Scientist: What is the target, and where does the antibody sit on it?

Colleague: It is a ubiquitin related modifier 1 family protein from Ruminiclostridium papyrosolvens. The site spans several strands, neighbouring loops and the C-terminal tail.

Scientist: Here is the target sequence: MVNVEVSKAICDIGTRQIENSNITISEMLNLLSQESEVFRRNVFTEENEISSHILIFVNSSDYRAKGGADYVLNDNDDIKILALLGGG

And the starting antibody Fv, numbered sequentially along each chain: VH: EVQLVESGGGLVQPGGSLRLSCAASGFTLSDYFIHWVRQAPGKGLEWVASIRPKYGIKSYADSVKGRFTISADTSKNTAYLQMNSLRAEDTAVYYCARSDPKIIESELVAIPGAYDYWGQGTLVTVSS VL: DIQMTQSPSSLSASVGDRVTITCRASQSISSYLAWYQQKPGKAPKLLIYSASSLQSGVPSRFSGSRSGTDFTLTISSLQPEDFATYYCQQTYIISATFGQGTKVEIK

Here is the predicted structure of the unmutated complex.
């Protein structure tokens, strides 16, 4: 079971639990995007890349230090998806 | 000792280009935001652009979008500002500065933070 | 964009005076405001961050406070080295905005 917390600045979906811990960060983001179009628009660019205004932490570490979007989720992982305020 | 040193300023004609460098020492560049702030003669401070190299974050003031490009080379611990299509109103001292981002856990957001260290500045003069 | 309105534009004061400079944000920025000191020909120097926190190495005569979107820098007893220009800056969003500055001059 993986807990995913999403900033209200991105989308008001709160915390989600994901039963399948064998998926990647990229696959997790796609699942959340299927649930919410607002999430999709705020997290991904038009080129389907993760927006530079989005920070993703895996157990308090930035996901890029863990191999980036290809990181495979483990049971009891705690994922936090944050927004950098402002910008454009 | 934390230091930022700008270089690359000079005299250039309107429409010309310059590349400014911001060499960092005493800290790892990719752990911070790096900002460019300019100050026209006798005027106040104006934010120009920011980069967070670790995340590839770049942001620009409207007055420079499409003309200026911020970048970083983490192997050289240096940020750059490529300035193209320069105009007279771009004449200023250009400072680079860093900030340590803050995460507001209760809101799951990040903010840029205060600019705790600044370089000495480099003068850019755009004149016929 | 978040506008920062700083007042006064200039003031004259004597050594030993209490000096107060104000800055108003056009919208809520929580406490994420910084104050800088700048002397002629020099880069700005951070004095106060997060509205009221004193930067390391800054004398305790400098203090900051917040009431809603109104922010205040106070110098409790002005010293000769404090004659400078002061700027506020919102540090809340990446597109930073500065107040227009307050020049503190010798009376």
């Amino acid at each position: 079971m993986v807990n995913v917390e999403v900033s209200k600045a991105i989308c008001d979906i709160g915390t989600r639990q994901i039963e399948n811990s064998n998926i990647t960060i990229s696959e997790m983001l796609n699942l959340l995007s299927q649930e919410s179009e607002v999430f999709r628009r705020n997290v991904f660019t038009e080129e389907n890349e993760i927006s530079s205004h989005i920070l993703i932490f895996v157990n308090s570490s930035d996901y890029r230090a863990k191999g980036g979007a290809d990181y495979v989720l483990n049971d009891n992982d705690d994922i936090k998806i944050l927004a950098l305020l402002g910008g454009g | 000792e934390v230091q930022l040193v700008e270089s690359g300023g000079g005299l250039v004609q309107p429409g010309g280009s310059l590349r400014l460098s911001c060499a960092a020492s005493g800290f790892t560049l990719s752990d911070y935001f790096i900002h460019w702030v300019r100050q026209a003669p006798g005027k106040g401070l104006e934010w120009v652009a920011s980069i967070r190299p670790k995340y590839g974050i770049k942001s620009y003031a409207d007055s420079v979008k499409g003309r200026f490009t911020i970048s970083a080379d983490t192997s050289k611990n240096t940020a750059y500002l490529q300035m193209n299509s320069l105009r007279a109103e771009d004449t200023a001292v250009y400072y680079c500065a860093r900030s340590d981002p803050k995460i507001i856990e209760s809101e799951l957001v990040a903010i840029p933070g205060a600019y705790d260290y600044w370089g000495q500045g480099t003068l850019v003069t755009v004149s016929s | 964009d978040i506008q920062m309105t700083q007042s006064p534009s200039s003031l004259s004061a004597s050594v030993g005076d209490r000096v107060t400079i104000t800055c108003r944000a056009s919208q809520s920025i929580s406490s994420y405001l910084a104050w800088y000191q700048q002397k002629p020909g020099k880069a700005p120097k951070l004095l106060i961050y997060s509205a009221s926190s004193l930067q390391s190495g800054v004398p305790s005569r400098f203090s900051g406070s917040r009431s809603g979107t109104d922010f205040t820098l106070t110098i409790s007893s002005l010293q000769p080295e404090d004659f400078a220009t002061y700027y506020c800056q919102q540090t809340y969003i990446i597109s930073a905005t500065f107040g227009q500055g307050t020049k503190v001059e010798i009376k």

How do they meet?

Colleague: The heavy-chain CDR-H3 loop runs alongside target residues K80 to L85, CDR-H2 lies near target L55 and R64, and light-chain CDR-L3 meets target L85 and G86. All structures and binding effects here are computed and would need experiments to confirm them.

Scientist: What does light-chain S30D do?

Colleague: It is predicted to boost binding and becomes the baseline. Neither serine nor aspartate at this CDR-L1 position touches the target steadily. Elsewhere, light-chain I94 gains contact with target L84 and heavy-chain K54 loses a backbone hydrogen bond to target R64, so the cause is unclear.

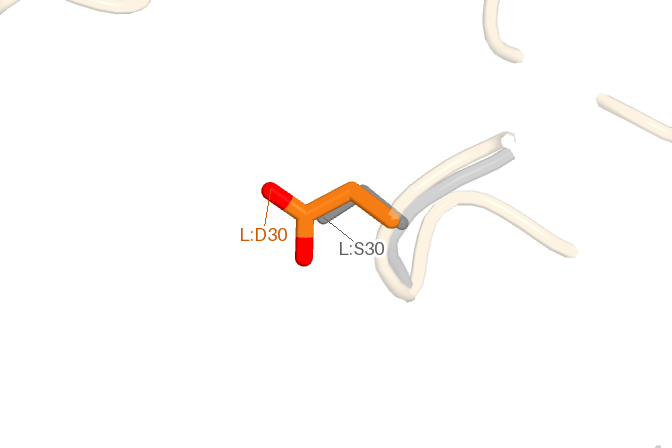
Light-chain S30D, with no target residue close enough to draw; close-ups show old side chains gray, new ones orange and target residues blue. Only one of the repeated predictions is pictured each time, with dashes for its possible hydrogen bonds; the description keeps to bonds found in a majority of the models.

Scientist: And heavy-chain A110N?

Colleague: That design is predicted to bind far worse, with no reliable placement on the target. The alanine rests against target L84 and pairs backbones with A83 and L85. A polar amide probably suits these greasy surroundings poorly.

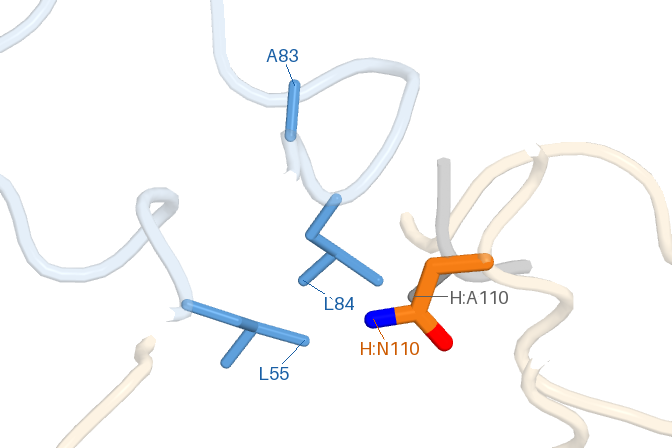
Heavy-chain A110N, laid onto the earlier pose, with target L55, A83 and L84.

Scientist: What about heavy-chain Y55L+L108F+A110W?

Colleague: Predicted binding is far worse, and the pose is uncertain. The set removes a tyrosine that meets target D62 and R64, and enlarges both residues that pair with target A83. Crowding is plausible, but no single substitution can be blamed.

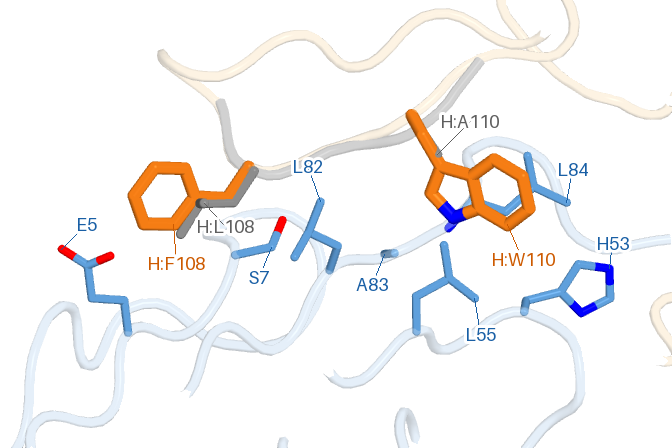
Heavy-chain L108F+A110W with target E5, S7, H53, L55, L82, A83 and L84.

Scientist: How does heavy-chain I57E+S59A with light-chain I93T fare?

Colleague: It is predicted to bind better, so all three carry forward. Heavy-chain 57 shifts from target S52 to L55 and L84, 59 loses a faint contact with target H53, and K58 gains a backbone hydrogen bond to that histidine. The light-chain threonine keeps isoleucine's contacts with target L85 and G86. The credit cannot be divided.

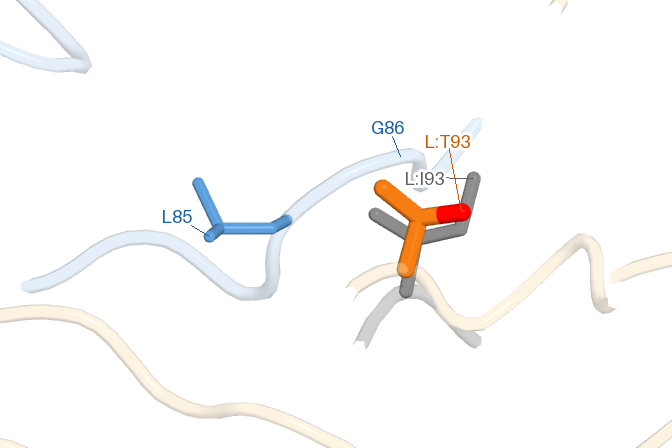
Light-chain I93T with target L85 and G86.

Scientist: Light-chain Y92K?

Colleague: This is predicted to diminish binding sharply, leaving no dependable pose. The tyrosine ring lies against target L85, and a flexible, charged lysine is presumably a poor cover for that leucine.

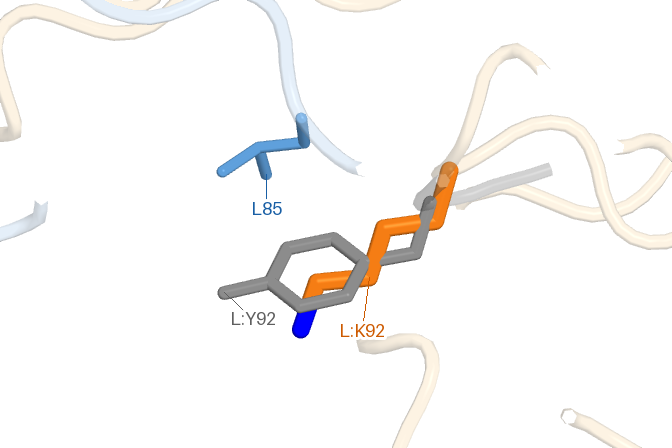
Light-chain Y92K with target L85.

Scientist: What happens with heavy-chain E57I+V109E+A110L?

Colleague: The design is predicted to bind worse. The leucine reaches target L55 but lacks alanine's backbone bond to L85, and residue 57 loses target L55. The new glutamate puts a charge against hydrophobic target L85, a possible cost that this combination cannot isolate.

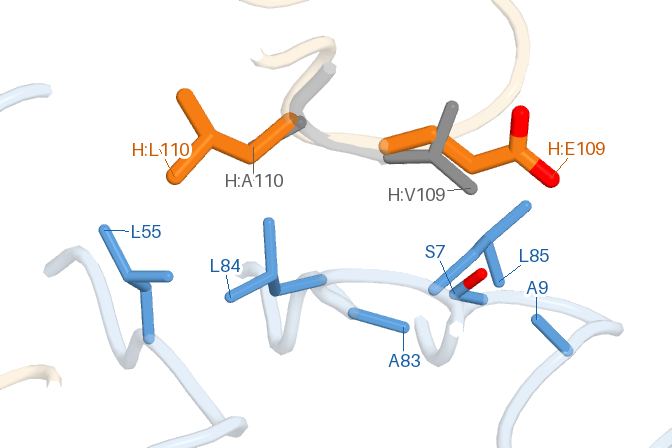
Heavy-chain A110L+V109E with target S7, A9, L55, A83, L84 and L85.

Scientist: And heavy-chain A110L alone?

Colleague: It is predicted to boost binding and joins the baseline. Leucine keeps both backbone bonds and the contact with target L84 while reaching L55, probably filling hydrophobic space that alanine leaves empty. The previous loss therefore points to E57I, V109E or their combination.

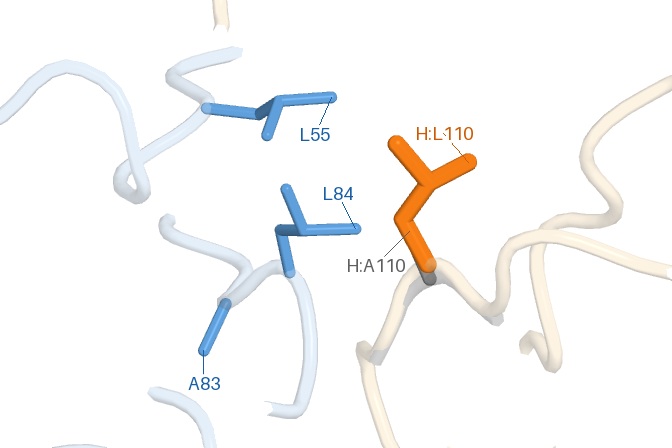
Heavy-chain A110L with target L55, A83 and L84.

Scientist: Suppose we take heavy-chain E57I+L110A with light-chain T93I?

Colleague: These reversions are predicted to bind far worse. Heavy-chain 57 sits more firmly against target L55 and L84, and light-chain 93 keeps its partners, but alanine no longer reaches target L55. That fits the value of leucine at heavy-chain 110, though three things change at once.

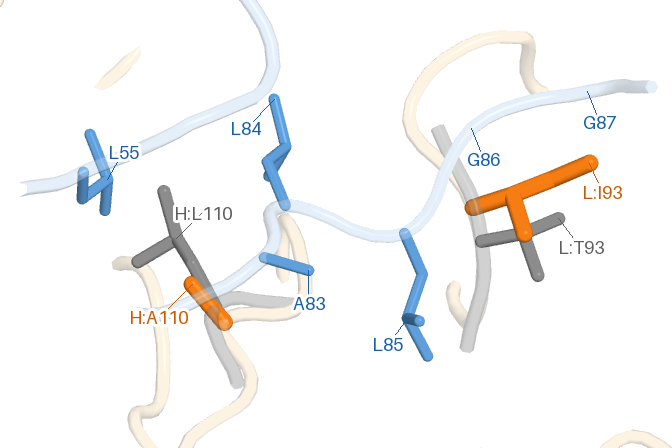
Heavy-chain L110A and light-chain T93I with target L55, A83, L84, L85, G86 and G87.

Scientist: What of heavy-chain K58I+V109G with light-chain I94V?

Colleague: Together they are predicted to diminish binding greatly. Heavy-chain 58 and light-chain 94 keep their contacts, but glycine only grazes target L85, and heavy-chain I103 loses target F57. Removing the valine may uncover L85 and loosen CDR-H3, although that substitution is not isolated.

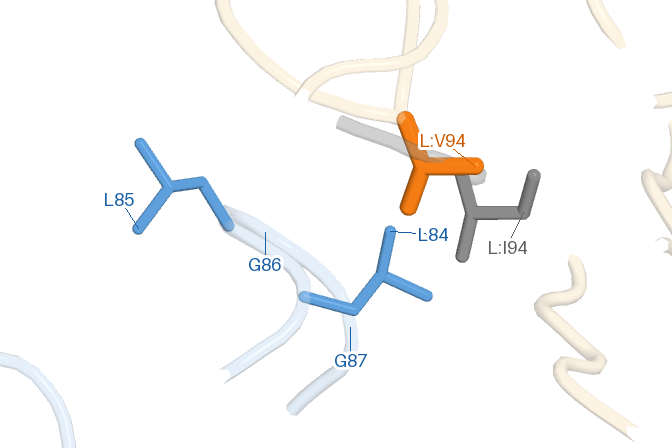
Light-chain I94V with target L84, L85, G86 and G87.

Scientist: Heavy-chain I111Y?

Colleague: It is predicted to bind much worse. Tyrosine makes fuller contact with target L85, and heavy-chain K65 gains a hydrogen bond to target G88, but heavy-chain L110 loses its backbone bond to L85. The larger ring may disturb that pairing.

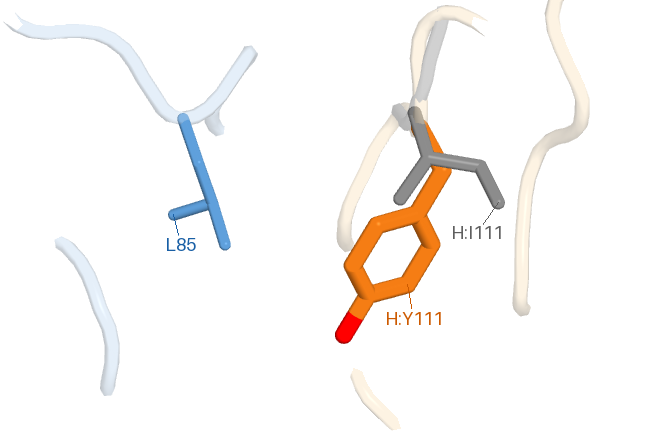
Heavy-chain I111Y with target L85.

Scientist: What does light-chain T93I do by itself?

Colleague: Predicted binding is essentially unchanged, so the baseline keeps threonine. Both branched side chains lie against target L85 and G86, suggesting that a hydroxyl matters little here.

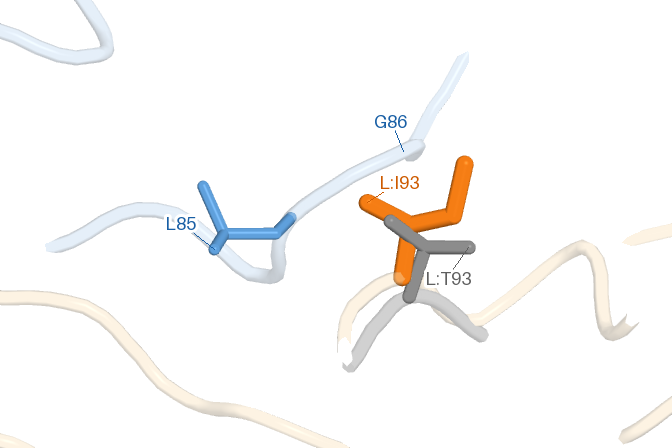
Light-chain T93I with target L85 and G86.

Scientist: And heavy-chain L110F?

Colleague: A steep drop in binding is predicted. Phenylalanine keeps leucine's contacts and adds packing against target L82 and A83, so lost contacts do not explain it. The rigid ring may be too large for the space.

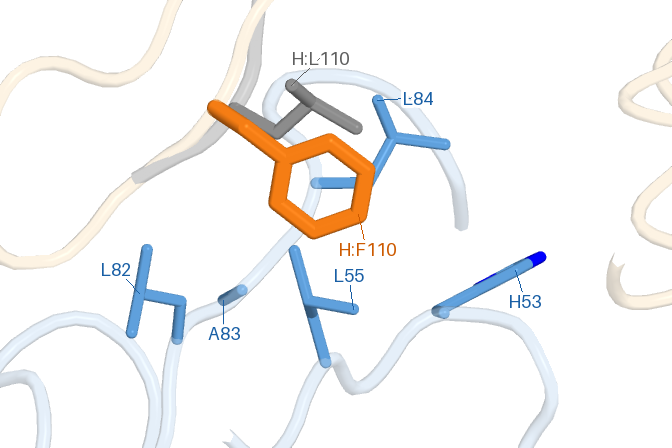
Heavy-chain L110F with target H53, L55, L82, A83 and L84.

Scientist: How about heavy-chain R52L+E57I with light-chain T93I?

Colleague: This design is predicted to bind better and becomes the baseline. Heavy-chain 52 gives up a glancing contact with target L55, I57 settles against that leucine, and heavy-chain Y55 trades packing on target R64 for L55 and F57. Light-chain 93 keeps its contacts and is neutral alone, so the gain probably comes from CDR-H2, perhaps by removing charges beside a hydrophobic patch.

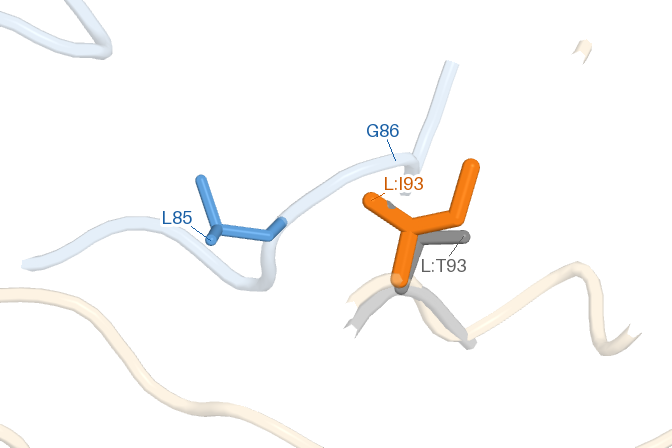
Light-chain T93I with target L85 and G86.

Scientist: What about heavy-chain L108R+L110A with light-chain Y92V?

Colleague: It is predicted to bind far worse, with no convincing pose. Arginine replaces a leucine nestled against target E5, S7, K80 and L82, while the other substitutions shrink side chains covering target L55, L84 and L85. Any of them could contribute.

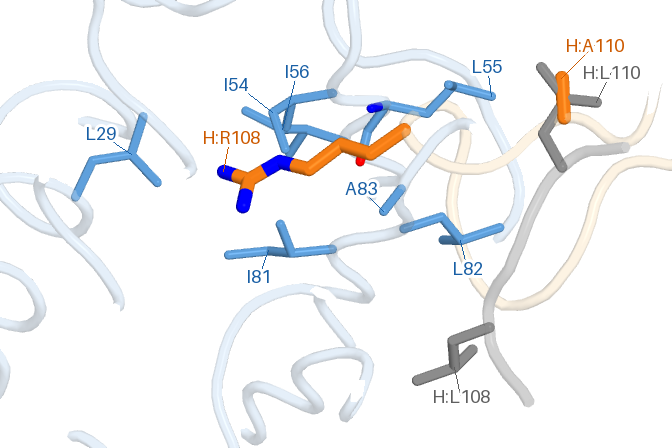
Heavy-chain L108R+L110A, laid onto the earlier pose, with target L29, I54, L55, I56, I81, L82 and A83.

Scientist: Heavy-chain I57V+L108A with light-chain I94R?

Colleague: The set is predicted to diminish binding severely, and the placement is unreliable. It trims side chains facing target L55 and L82 and introduces a charge where isoleucine meets target L84. Lost hydrophobic packing is a likely reason, though the individual effects are unknown.

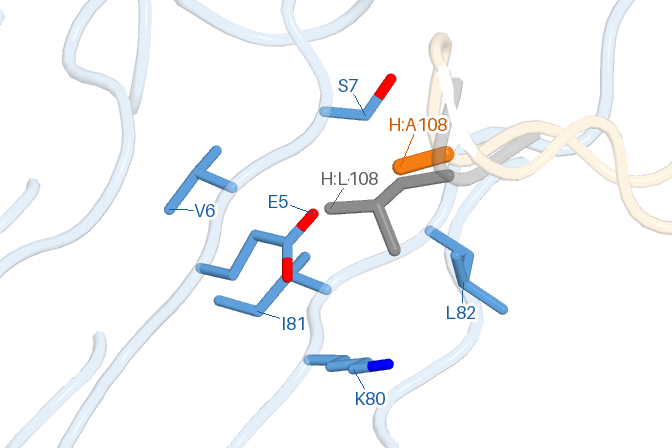
Heavy-chain L108A with target E5, V6, S7, K80, I81 and L82.

Scientist: How does heavy-chain L108Y compare?

Colleague: It is predicted to bind worse. Tyrosine retains leucine's contacts and adds a hydrogen bond to target E5, so the contacts offer no clear explanation. Leucine's shape may simply fit better.

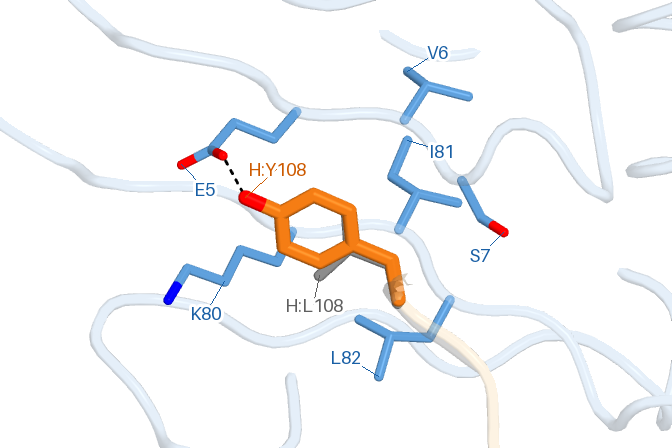
Heavy-chain L108Y with target E5, V6, S7, K80, I81 and L82.

Scientist: And heavy-chain L110D?

Colleague: That is predicted to diminish binding drastically, without a trustworthy pose. Burying a carboxylate against target L55 and L84 would be costly, consistent with the result for asparagine here.

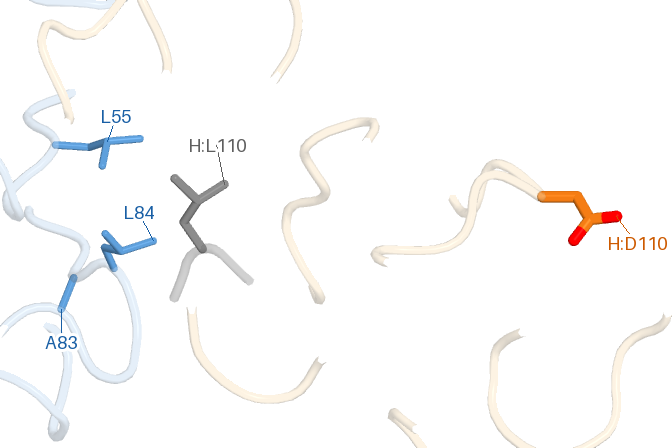
Heavy-chain L110D, laid onto the earlier pose, with target L55, A83 and L84.

Scientist: What does heavy-chain I57R with light-chain I94Y+S95G do?

Colleague: The combination is predicted to bind worse. Arginine gains contacts, including a hydrogen bond to the backbone of target I54, but approaches the like-charged target R64. Light-chain 94 and heavy-chain L110 both lose their backbone bonds to target L85, and glycine drops a faint contact with target G86. Repulsion and lost pairing may both matter.

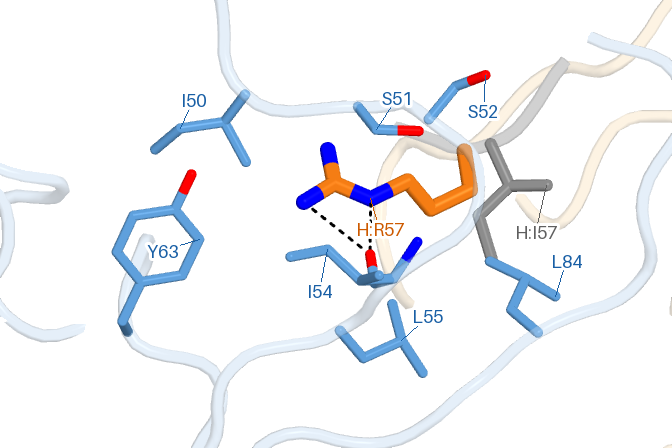
Heavy-chain I57R with target I50, S51, S52, I54, L55, Y63 and L84.

Scientist: Which design comes out best overall?

Colleague: The one carrying heavy-chain R52L+S59A+A110L and light-chain S30D. It is predicted to bind far better than the start, with a confidently modelled interface.

Its sequence is: VH: EVQLVESGGGLVQPGGSLRLSCAASGFTLSDYFIHWVRQAPGKGLEWVASILPKYGIKAYADSVKGRFTISADTSKNTAYLQMNSLRAEDTAVYYCARSDPKIIESELVLIPGAYDYWGQGTLVTVSS VL: DIQMTQSPSSLSASVGDRVTITCRASQSIDSYLAWYQQKPGKAPKLLIYSASSLQSGVPSRFSGSRSGTDFTLTISSLQPEDFATYYCQQTYIISATFGQGTKVEIK

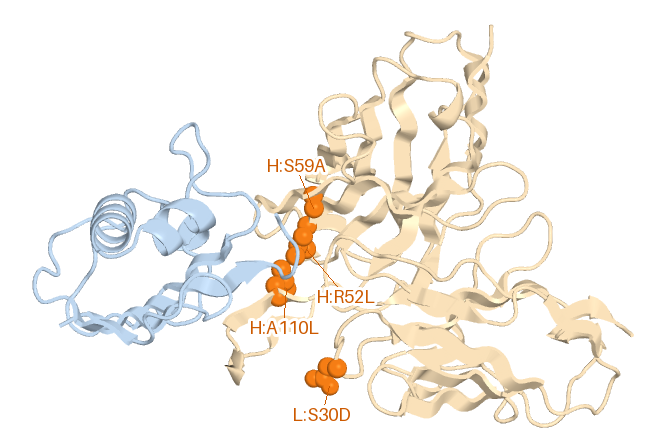
The whole final complex, with the target pale blue, the binder pale orange and side chains that differ from the start as orange spheres.

Scientist: So what does this target want from a binder?

Colleague: The predictions favor backbone pairing with target A83 and L85, through heavy-chain 108 and 110 and light-chain 94, surrounded by well-fitted hydrophobic side chains. Heavy-chain 110 does best with leucine against target L55 and L84: alanine appears too small, phenylalanine too large, and asparagine and aspartate too polar. Leucine is also preferred at heavy-chain 108.

Around target L85, they favor keeping heavy-chain V109 and I111 and light-chain Y92 and I94, while light-chain 93 accepts isoleucine or threonine. The best design also covers target L55 with heavy-chain Y55 and I57, and retains the salt bridge from heavy-chain E105 to target K80.

Avoid burying charge in the hydrophobic centre, enlarging heavy-chain 108, 110 or 111 to an aromatic ring, or trading backbone pairing for extra contacts.